Researcher: The target is holo-[acyl-carrier-protein] synthase from Limosilactobacillus reuteri: MIKGIGIDITEIERVKKAATAHSQFIQHVLTPTELEQYSQFSGQRSVEYLAGRWSLKESFAKAYGTGIGANLGFHDIEIIDNQYGAPIVTKSPYNGNAHASVSHTATLVMTEVILESENK

The starting binder is a 120-residue nanobody: EVQLVESGGGLVQAGGSLRLSCAASGFTSGKPRIDWYRQAPGKQRVVVASITSTGNPNYSNSVKGRFTISRDNAKNTVYLQMNSLKPEDTAVYYCAANPIRSILDFYEYWGQGTQVTVSS

Co-folded model of the target and the binder:
Amino acid sequence: MIKGIGIDITEIERVKKAATAHSQFIQHVLTPTELEQYSQFSGQRSVEYLAGRWSLKESFAKAYGTGIGANLGFHDIEIIDNQYGAPIVTKSPYNGNAHASVSHTATLVMTEVILESENK
Amino acid sequence: EVQLVESGGGLVQAGGSLRLSCAASGFTSGKPRIDWYRQAPGKQRVVVASITSTGNPNYSNSVKGRFTISRDNAKNTVYLQMNSLKPEDTAVYYCAANPIRSILDFYEYWGQGTQVTVSS
């Protein structure tokens, strides 16, 4: 049973500007494990990764029903690319299956998170 | 005005313990989510523990099982109990809060930090 759906569209340049304007923005958004993946990229690809993780965590928060805030922070959610480049939710407060997807253009990232009850 | 003040740092032998405090004041709700970060010499600042307004903790893998985060909302204080300390835990420890709900209004409050030094 689907328990929640969240989508988000984020301008990649807005994420780049935030990361430039606030020296700790990247560390605020990314878990230590995500930072390891992030460090493997450079240039546009690194900005796409960061924007993707911001947007995925916004989508998760919408699916979860709380939004990001006092009860759900960016570090409560960890999303790691597997060997095929697919985003896998590896840590979250949701006690069920969380599914994530990312697509982007040169300027936009779009993400979706679907929360399901129980494995079958 | 929002203020975060860390205390409790010091020099300790490996295997020892310290308790850090983060006194938080000036928040409208009075119970912000608090993250503890650390920054080792020459390294980037990384999160080690977080606690929600309702007291739900989260830990990085490097400290799980050794560190315990807690809060006393009557005192507006968050604690980080650090046990079984190792030389690699040597860092400046910061507490942080971020009440932001959007990328355009990203803002993060930081304390000044407290030094923890673990000698072998």
């Amino acid at each position: 049973m689907i328990k929640g759906i969240g989508i988000d569209i984020t301008e990649i340049e807005r994420v780049k500007k935030a990361a430039t304007a606030h020296s700790q923005f990247i560390q605020h958004v990314l878990t230590p494990t995500e930072l390891e993946q992030y460090s493997q990229f450079s240039g546009q690809r690194s900005v796409e990764y960061l924007a993707g993780r911001w947007s995925l965590k916004e989508s998760f928060a919408k699916a979860y029903g709380t939004g990001i805030g006092a009860n759900l922070g960016f570090h409560d959610i960890e999303i790691i690319d597997n060997q095929y480049g697919a985003p896998i939710v590896t840590k979250s407060p949701y006690n069920g299956n969380a599914h994530a997807s990312v697509s982007h253009t040169a300027t936009l990232v779009m993400t979706e998170v679907i929360l399901e009850s129980e494995n079958k | 005005e929002v203020q975060l003040v860390e205390s409790g740092g010091g020099l300790v032998q490996a295997g020892g313990s310290l308790r850090l405090s983060c006194a938080a004041s000036g928040f409208t709700s009075g119970k912000p989510r608090i993250d503890w970060y650390r920054q080792a010499p020459g390294k980037q600042r990384v999160v080690v523990a977080s606690i929600t307004s309702t007291g739900n903790p989260n830990y990085s893998n490097s400290v799980k099982g050794r560190f315990t985060i807690s809060r006393d909302n009557a005192k507006n204080t968050v604690y980080l109990q650090m046990n079984s300390l190792k030389p690699e835990d040597t860092a400046v420890y910061y507490c942080a809060a971020n009440p932001i709900r959007s990328i355009l209004d990203f803002y993060e409050y930081w304390g000044q930090g407290t030094q923890v030094t673990v000698s072998s």

Numbering each chain sequentially, without an antibody scheme, how does it sit?

Modeller: All structures and binding effects here are predictions; no binder was made or tested. In CDR3, binder Ile103 rests against target Arg14, Val15, Ala18, Phe25 and Trp54, and binder Phe106 against target His22, Phe25 and His28. CDR2 hydrogen-bonds to target Ala70, Asn71, His75, Asp76 and Lys91. In CDR1, Arg33 forms a salt bridge with target Asp76, while the framework meets target Gln24, Gln27, Pro32 and His75.

Researcher: Does Arg33Glu strengthen or weaken the complex with the target?

Modeller: It is predicted to strengthen it. The salt bridge goes, and the new glutamate lies against target His28 and His75, hydrogen-bonding to the latter. The nanobody shifts, rearranging its framework contacts and letting binder Asp35 bond to target His28. An acid may suit these histidines, though the gain could come from the whole new placement. Glu33 is carried forward.

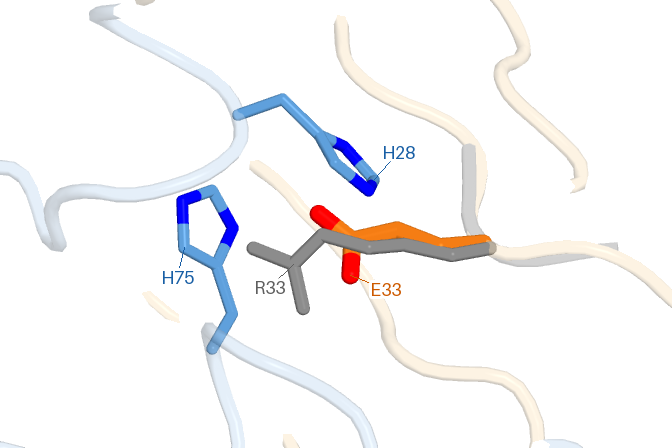
Arg33Glu, with the old binder laid onto the new pose, showing the old side chain in gray, the new one in orange and target His28 and His75 in blue. Throughout, dashed lines are the polar contacts of just the one model drawn; a bond that most other predictions lack is treated as absent in the text.

Researcher: Is binding impaired by adding Pro32Tyr/Ile103Leu?

Modeller: Not at all; predicted binding is enhanced. Neither proline nor tyrosine at CDR1 position 32 keeps a steady contact with the target. Binder Leu103 meets target Arg14, Val15, Phe25 and Trp54 as isoleucine did, but leaves Ala18. Its shape may fit this largely nonpolar patch better, although this pair alone cannot assign the credit. Both substitutions are kept.

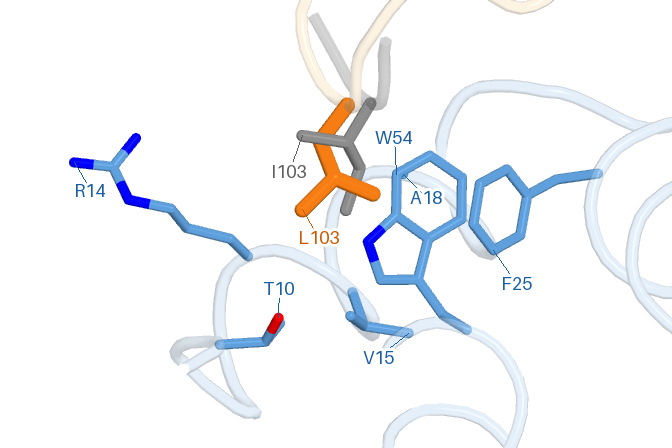
Ile103Leu among target Thr10, Arg14, Val15, Ala18, Phe25 and Trp54.

Researcher: Can you tell me whether Thr54Leu/Asn56Thr improves or worsens binding?

Modeller: It improves modelled binding. In CDR2, Thr54 touched target Asn71 and hydrogen-bonded to Asp76; leucine gives up that bond and lies across target Asn71, Asp76 and Pro93. Binder Asn56 bonded to target Asp76 and Lys91; threonine keeps the Asp76 bond and also packs against that residue. Broader packing may outweigh the lost bonds, but neither substitution is tried alone. Both join the best design so far.

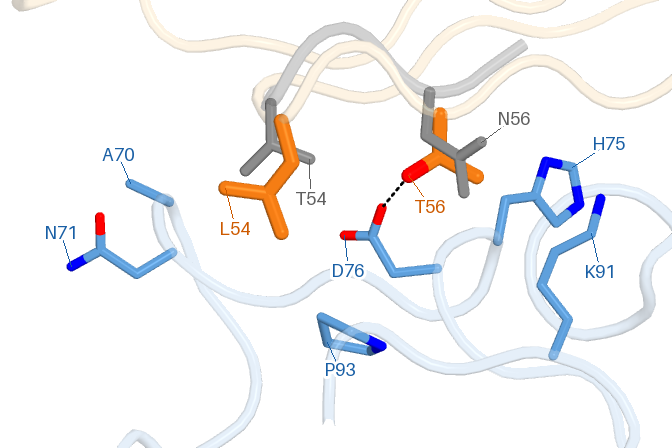
Thr54Leu/Asn56Thr beside target residues including Asn71, Asp76, Lys91 and Pro93.

Researcher: I need a binder at least as good as the best design so far. Does the Ile100Leu mutant clear that bar?

Modeller: No, it is predicted to fall short. Ile100 in CDR3 nestles against target His28, Trp54 and Phe74. Leucine keeps these and adds Phe25, but hydrogen bonds from binder Asp35 and Asn98 to target His28 disappear, as does the backbone bond from binder Tyr109 to target Gln24. Moving the side-chain branch may unsettle those neighbours. Ile100 stays.

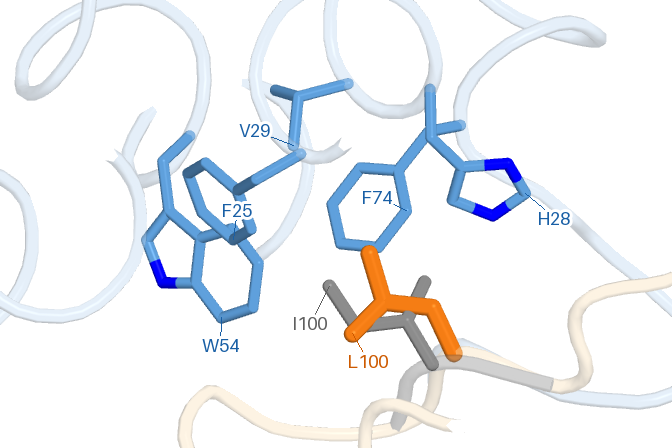
Ile100Leu with target Phe25, His28, Val29, Trp54 and Phe74.

Researcher: Describe how the Asn98Val/Phe106Asp mutant binds compared with the best design so far.

Modeller: It is expected to bind far more weakly. In CDR3, Val98 still touches target His28 but lacks the backbone hydrogen bond that asparagine made. Binder Phe106 lay against target His22, Gln24 and Phe25, whereas aspartate finds no lasting partner. Either loss could be responsible, and neither substitution is kept.

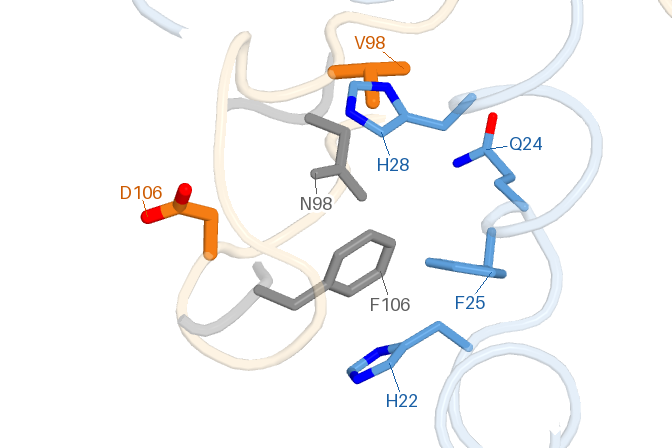
Asn98Val/Phe106Asp near target His22, Gln24, Phe25 and His28.

Researcher: Does Phe106Asp alone strengthen or weaken the complex?

Modeller: It greatly weakens the predicted complex. The ring's contacts with target His22, Gln24 and Phe25 vanish again, and binder Glu33 and Asp35 lose their hold on target His28, although binder Asn98 and Tyr107 gain contacts there. A short, charged side chain probably prefers water to this partly aromatic surface. Phe106 stays.

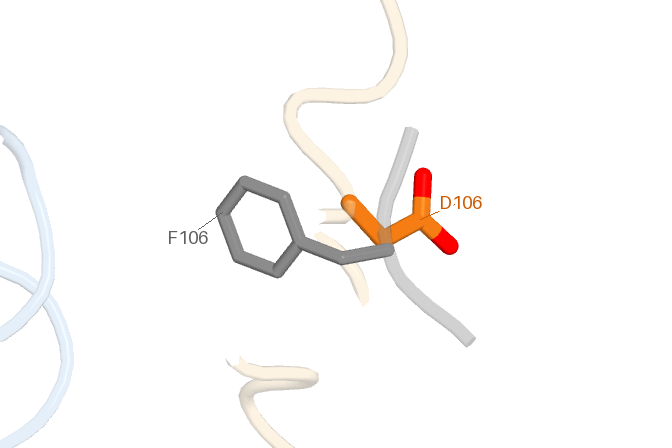
Phe106Asp, with the old binder laid onto the new pose and no target residue close enough to draw.

Researcher: Is binding impaired by Pro57Leu?

Modeller: Yes, computed binding is impaired. The backbone of Pro57 in CDR2 hydrogen-bonds to target Lys91, which leucine only grazes. Binder Leu54 picks up target Leu72, but contacts elsewhere are lost, including binder Lys31 against target Ala70. Proline's rigid ring may hold the backbone in position for that bond. Pro57 is retained.

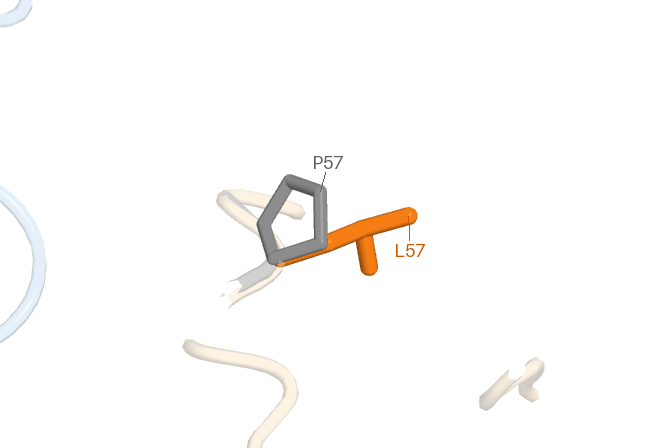
Pro57Leu, with no target residue near enough to be shown.

Researcher: Can you tell me whether Asn58Ala/Phe106Ser improves or worsens binding?

Modeller: It worsens predicted binding severely. The mutant has no reliable placement, so its contacts cannot be read. Asn58 in CDR2 had touched target Thr31 and Pro32 and bonded to Lys91 and the His75 backbone. Alanine has no polar side chain, and serine lacks the ring of binder Phe106, so both may contribute. The pair is dropped.

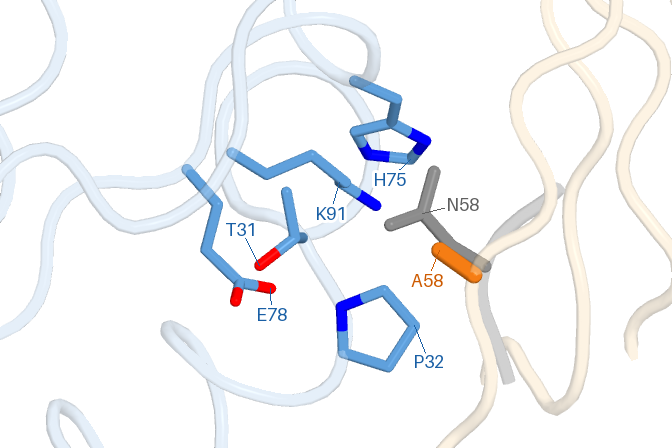
Asn58Ala with target Thr31, Pro32, His75, Glu78 and Lys91.

Researcher: Does Pro99Leu/Phe106Asp at least match the best design so far?

Modeller: No, it falls far short in the predictions. CDR3 position 99 has no persistent target contact as proline or leucine. Binder Asp106 merely brushes target His22, and binder Glu33 and Asp35 again lose contacts with target His28. Phe106Asp is very damaging alone, so I can say only that Leu99 does not rescue it. Neither is kept.

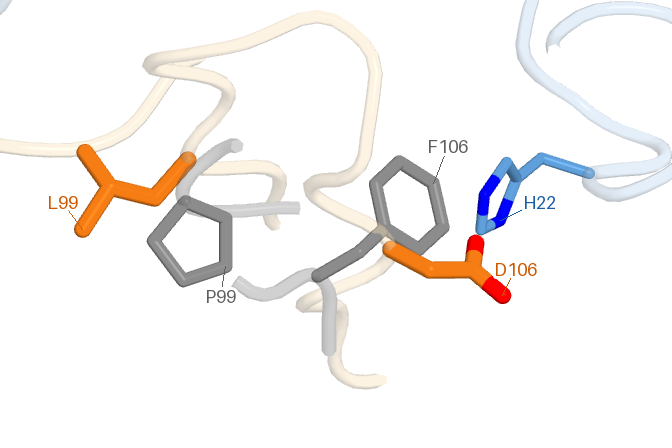
Pro99Leu/Phe106Asp with target His22, the old binder laid onto the new pose.

Researcher: Describe how Ser53Thr/Ile100Leu binds compared with the best design so far.

Modeller: It is modelled as binding much more weakly. Thr53 in CDR2 keeps serine's hydrogen bond to the target Ala70 backbone, and binder Leu100 keeps target His28, Trp54 and Phe74, so the local contacts do not explain it. Losses appear elsewhere, including the backbone bond from binder Arg45 to target Gln27. Both substitutions are discarded.

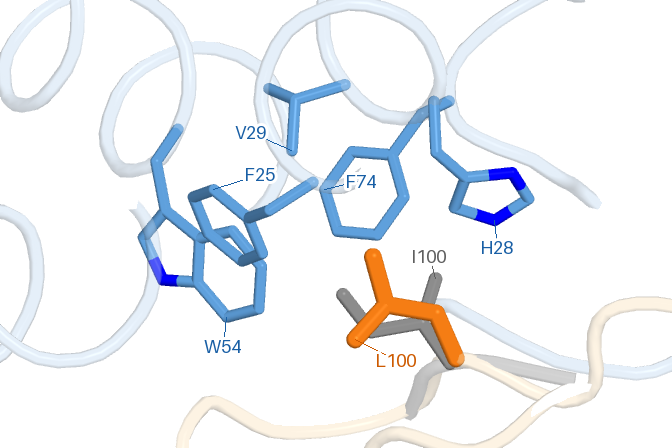
Ile100Leu in the double mutant, with target Phe25, His28, Val29, Trp54 and Phe74.

Researcher: Does Ile100Leu/Phe106Asp strengthen or weaken the complex?

Modeller: It is predicted to weaken it greatly. Neither CDR3 position now holds steadily to the target: position 100 leaves target His28, Trp54 and Phe74, and position 106 leaves target His22, Gln24 and Phe25. Binder Leu100 stayed in contact when Phe106 was present, which suggests the ring helps seat the loop. The design is unchanged.

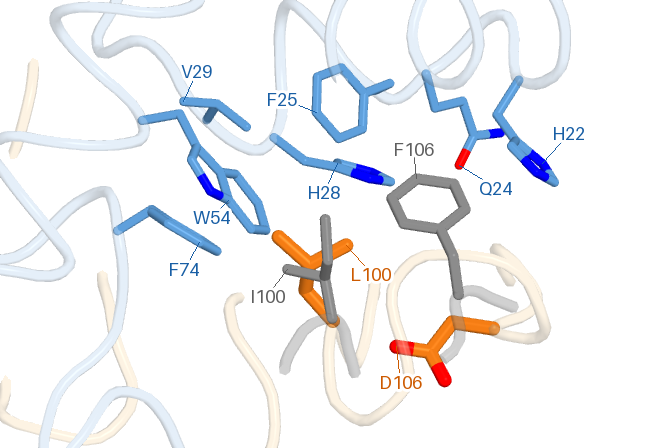
Ile100Leu/Phe106Asp with target residues including His22, Phe25, His28, Trp54 and Phe74.

Researcher: Is binding impaired by Ser53Thr alone?

Modeller: Yes, predicted binding is badly impaired. Threonine retains the bond to the target Ala70 backbone and now also presses against that residue. Meanwhile binder Lys31 loses target Ala70, binder Tyr37 moves from target Gln27 to Gln24, and binder Glu108 leaves target His22. The extra methyl may crowd a close fit, though these changes hardly explain so large a penalty. Ser53 stays.

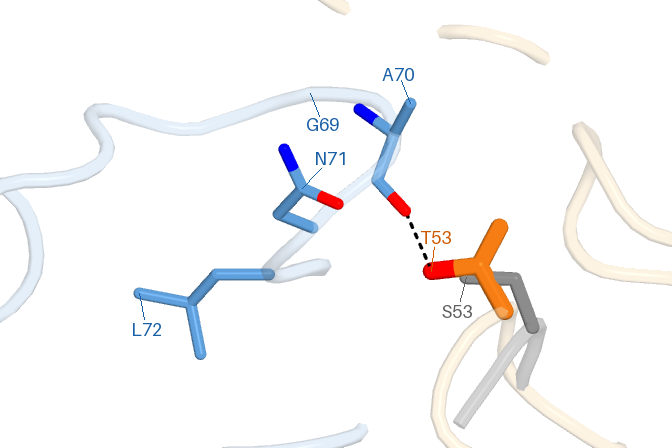
Ser53Thr beside target Gly69, Ala70, Asn71 and Leu72.

Researcher: Can you tell me whether Asn98Val alone improves or worsens binding?

Modeller: It worsens computed binding sharply, even with binder Phe106 intact. Valine still touches target His28, but the backbone hydrogen bond is gone, as is binder Glu33's contact with that histidine. Valine branches close to the backbone and may disfavor the loop shape that bond needs. Asn98 stays.

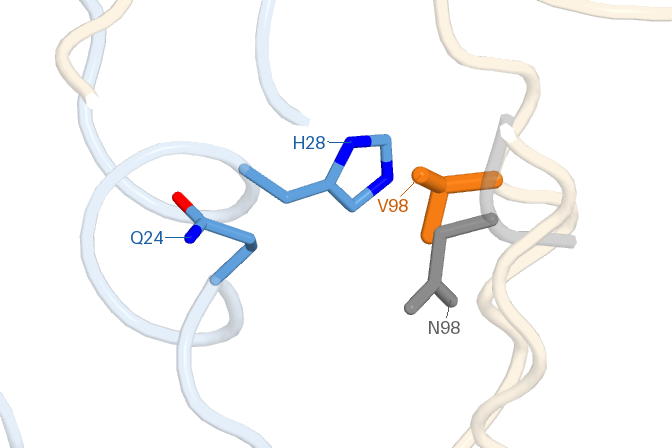
Asn98Val with target Gln24 and His28.

Researcher: With the best design so far as the bar, does Ala97Leu/Ser102Leu clear it?

Modeller: No, it is expected to fall far below it. In CDR3, Ala97 only skimmed target Gln24, and Ser102 target Trp54. With leucines at both, no trustworthy arrangement of the complex emerges. The bulk may clash or reshape the loop, so a light contact need not mean spare room. I cannot separate the two effects, and neither substitution is kept.

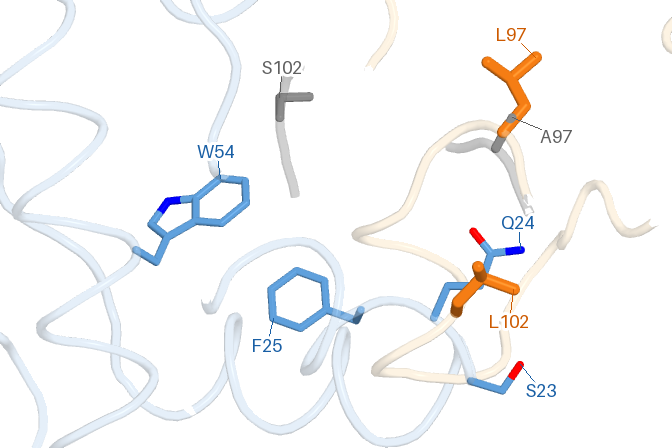
Ala97Leu/Ser102Leu laid onto the earlier design's pose, with target Ser23, Gln24, Phe25 and Trp54.

Researcher: Describe how Thr56Lys/Glu108Asn binds compared with the best design so far.

Modeller: It is predicted to bind far more weakly, and where it sits is uncertain. Binder Thr56 had bonded to target Asp76. Glu108 in CDR3 had touched target His22 and Gln24, bonding to Ser23 and to the backbone of Ser23 and Gln24. Lysine may be too long despite its complementary charge, or asparagine too short for that network. The pair is dropped.

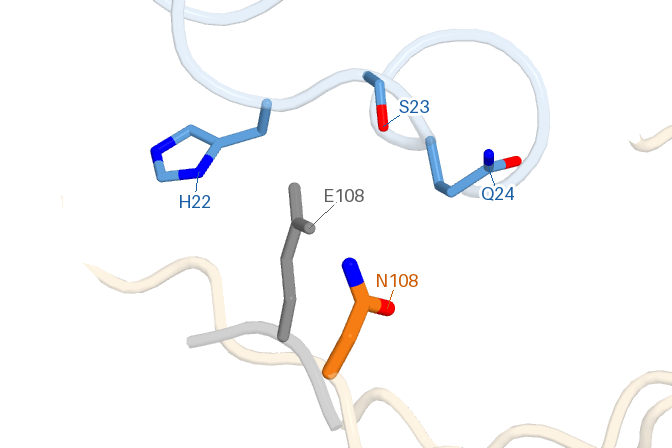
Glu108Asn with target His22, Ser23 and Gln24.

Researcher: Does Thr52Gly/Asn98Gln strengthen or weaken the complex?

Modeller: It weakens the modelled complex greatly. Thr52 in CDR2 rested on target His75 and Asp76 and hydrogen-bonded to the latter; glycine scarcely reaches either. Binder Gln98 touches target His28 without the backbone bond, just as valine did, suggesting that an amide alone does not preserve it. Either change could matter, and neither is kept.

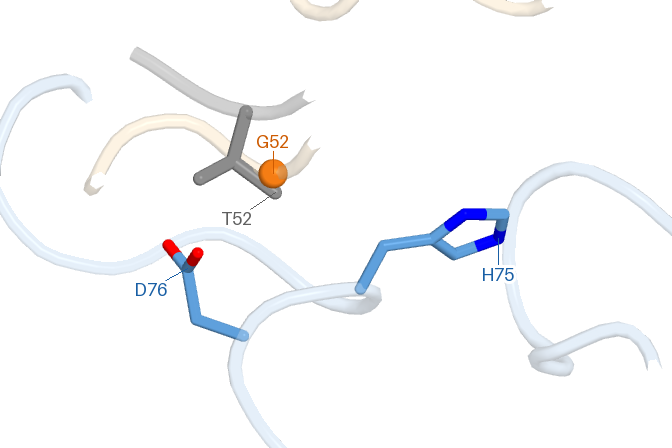
Thr52Gly beside target His75 and Asp76.

Researcher: Is binding impaired by Ser53Asp/Tyr59Asp?

Modeller: Yes, severely, according to the prediction, and no dependable pose results. In CDR2, Ser53 had bonded to the target Ala70 backbone, while Tyr59 lightly touched target Pro32. Added negative charge may be unwelcome near that backbone and target Asp76, but there are no new contacts to confirm it. Both are discarded.

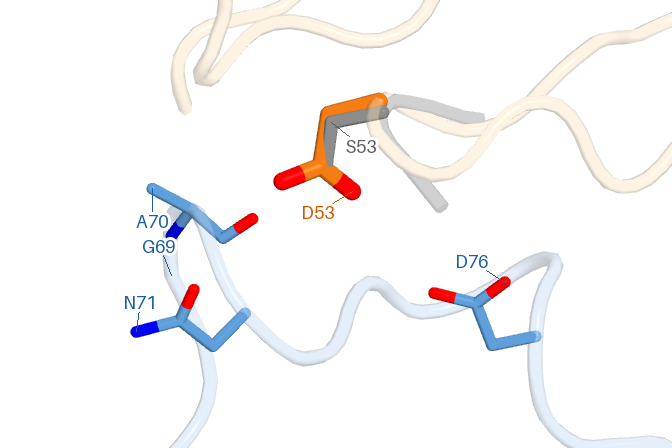
Ser53Asp laid onto the earlier design's pose, with target Gly69, Ala70, Asn71 and Asp76.

Researcher: Can you tell me whether Leu54Asp/Asn98Asp improves or worsens binding?

Modeller: It makes predicted binding far worse, and the mutant cannot be placed with confidence. Binder Leu54 had covered target Asn71, Asp76 and Pro93, so an aspartate there might be repelled by Asp76. Binder Asp98 would add an acid near target His28, already served by binder Glu33 and Asp35. Neither explanation is isolated, and the pair is not kept.

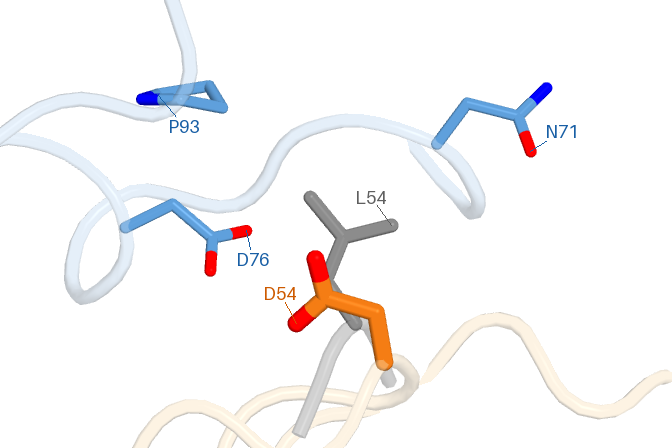
Leu54Asp laid onto the earlier design's pose, with target Asn71, Asp76 and Pro93.

Researcher: I need a binder at least as good as the best design so far. Does Leu103Ile clear that bar?

Modeller: No, it is predicted to fall far short. The restored isoleucine keeps target Arg14, Val15 and Trp54 but loses Phe25. Bonds from binder Asp35 to target His28 and binder Tyr109 to target Gln24 also go. Isoleucine did reach Phe25 earlier, so leucine's advantage probably lies in how it seats the loop in this design. That supports a role for Leu103 in the earlier paired gain, while binder Tyr32's share stays unknown. Leu103 is retained.

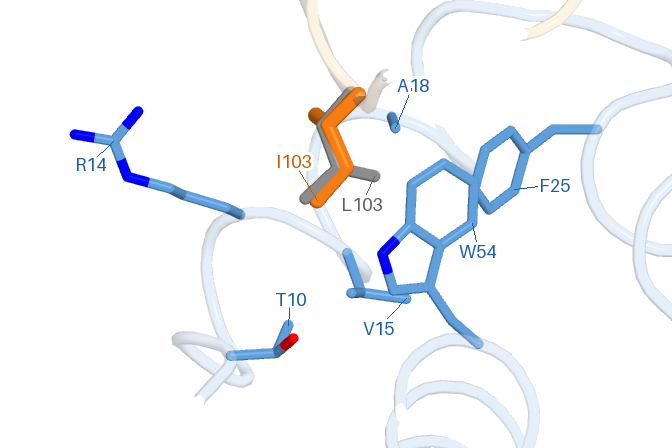
Leu103Ile among target Thr10, Arg14, Val15, Ala18, Phe25 and Trp54.

Researcher: Which design is best overall?

Modeller: The one carrying Pro32Tyr/Arg33Glu/Thr54Leu/Asn56Thr/Ile103Leu, which has a confidently modelled interface and is predicted to bind far better than the start. Its sequence is: EVQLVESGGGLVQAGGSLRLSCAASGFTSGKYEIDWYRQAPGKQRVVVASITSLGTPNYSNSVKGRFTISRDNAKNTVYLQMNSLKPEDTAVYYCAANPIRSLLDFYEYWGQGTQVTVSS

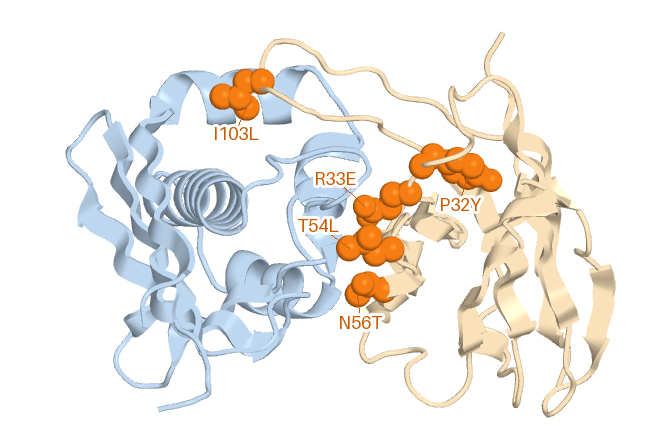
The whole final complex, with the target pale blue, the binder pale orange and the side chains that differ from the start as orange spheres.

Researcher: What does this target want from a binder?

Modeller: The predictions favor precisely shaped hydrophobic side chains in CDR3: Ile100 against target His28, Trp54 and Phe74, Leu103 against target Arg14, Val15, Phe25 and Trp54, and aromatic Phe106 against target His22, Gln24 and Phe25. Around these they favor polar partners, with binder Glu33 bonding to target His75, binder Asp35 and the Asn98 backbone to target His28, and small binder Ser53 to the target Ala70 backbone. Binder Pro57 is preferred beside target Lys91.

Support for the rest comes only from paired substitutions: binder Thr52 and Thr56 offer hydrogen bonds to target Asp76, binder Leu54 provides nonpolar cover beside them, binder Asn58 bridges target His75 and Lys91, and binder Glu108 holds target Ser23 and Gln24.

The predictions argue against aspartate at binder position 106, valine at 98, threonine at 53, leucine at 57, and exchanging the favored isomers at 100 or 103. Less specifically, they disfavor the pairs that add acids to CDR2 or bulk at 97 and 102. Even an added or relocated methyl can be costly here, so judge a substitution by its effect across the whole interface.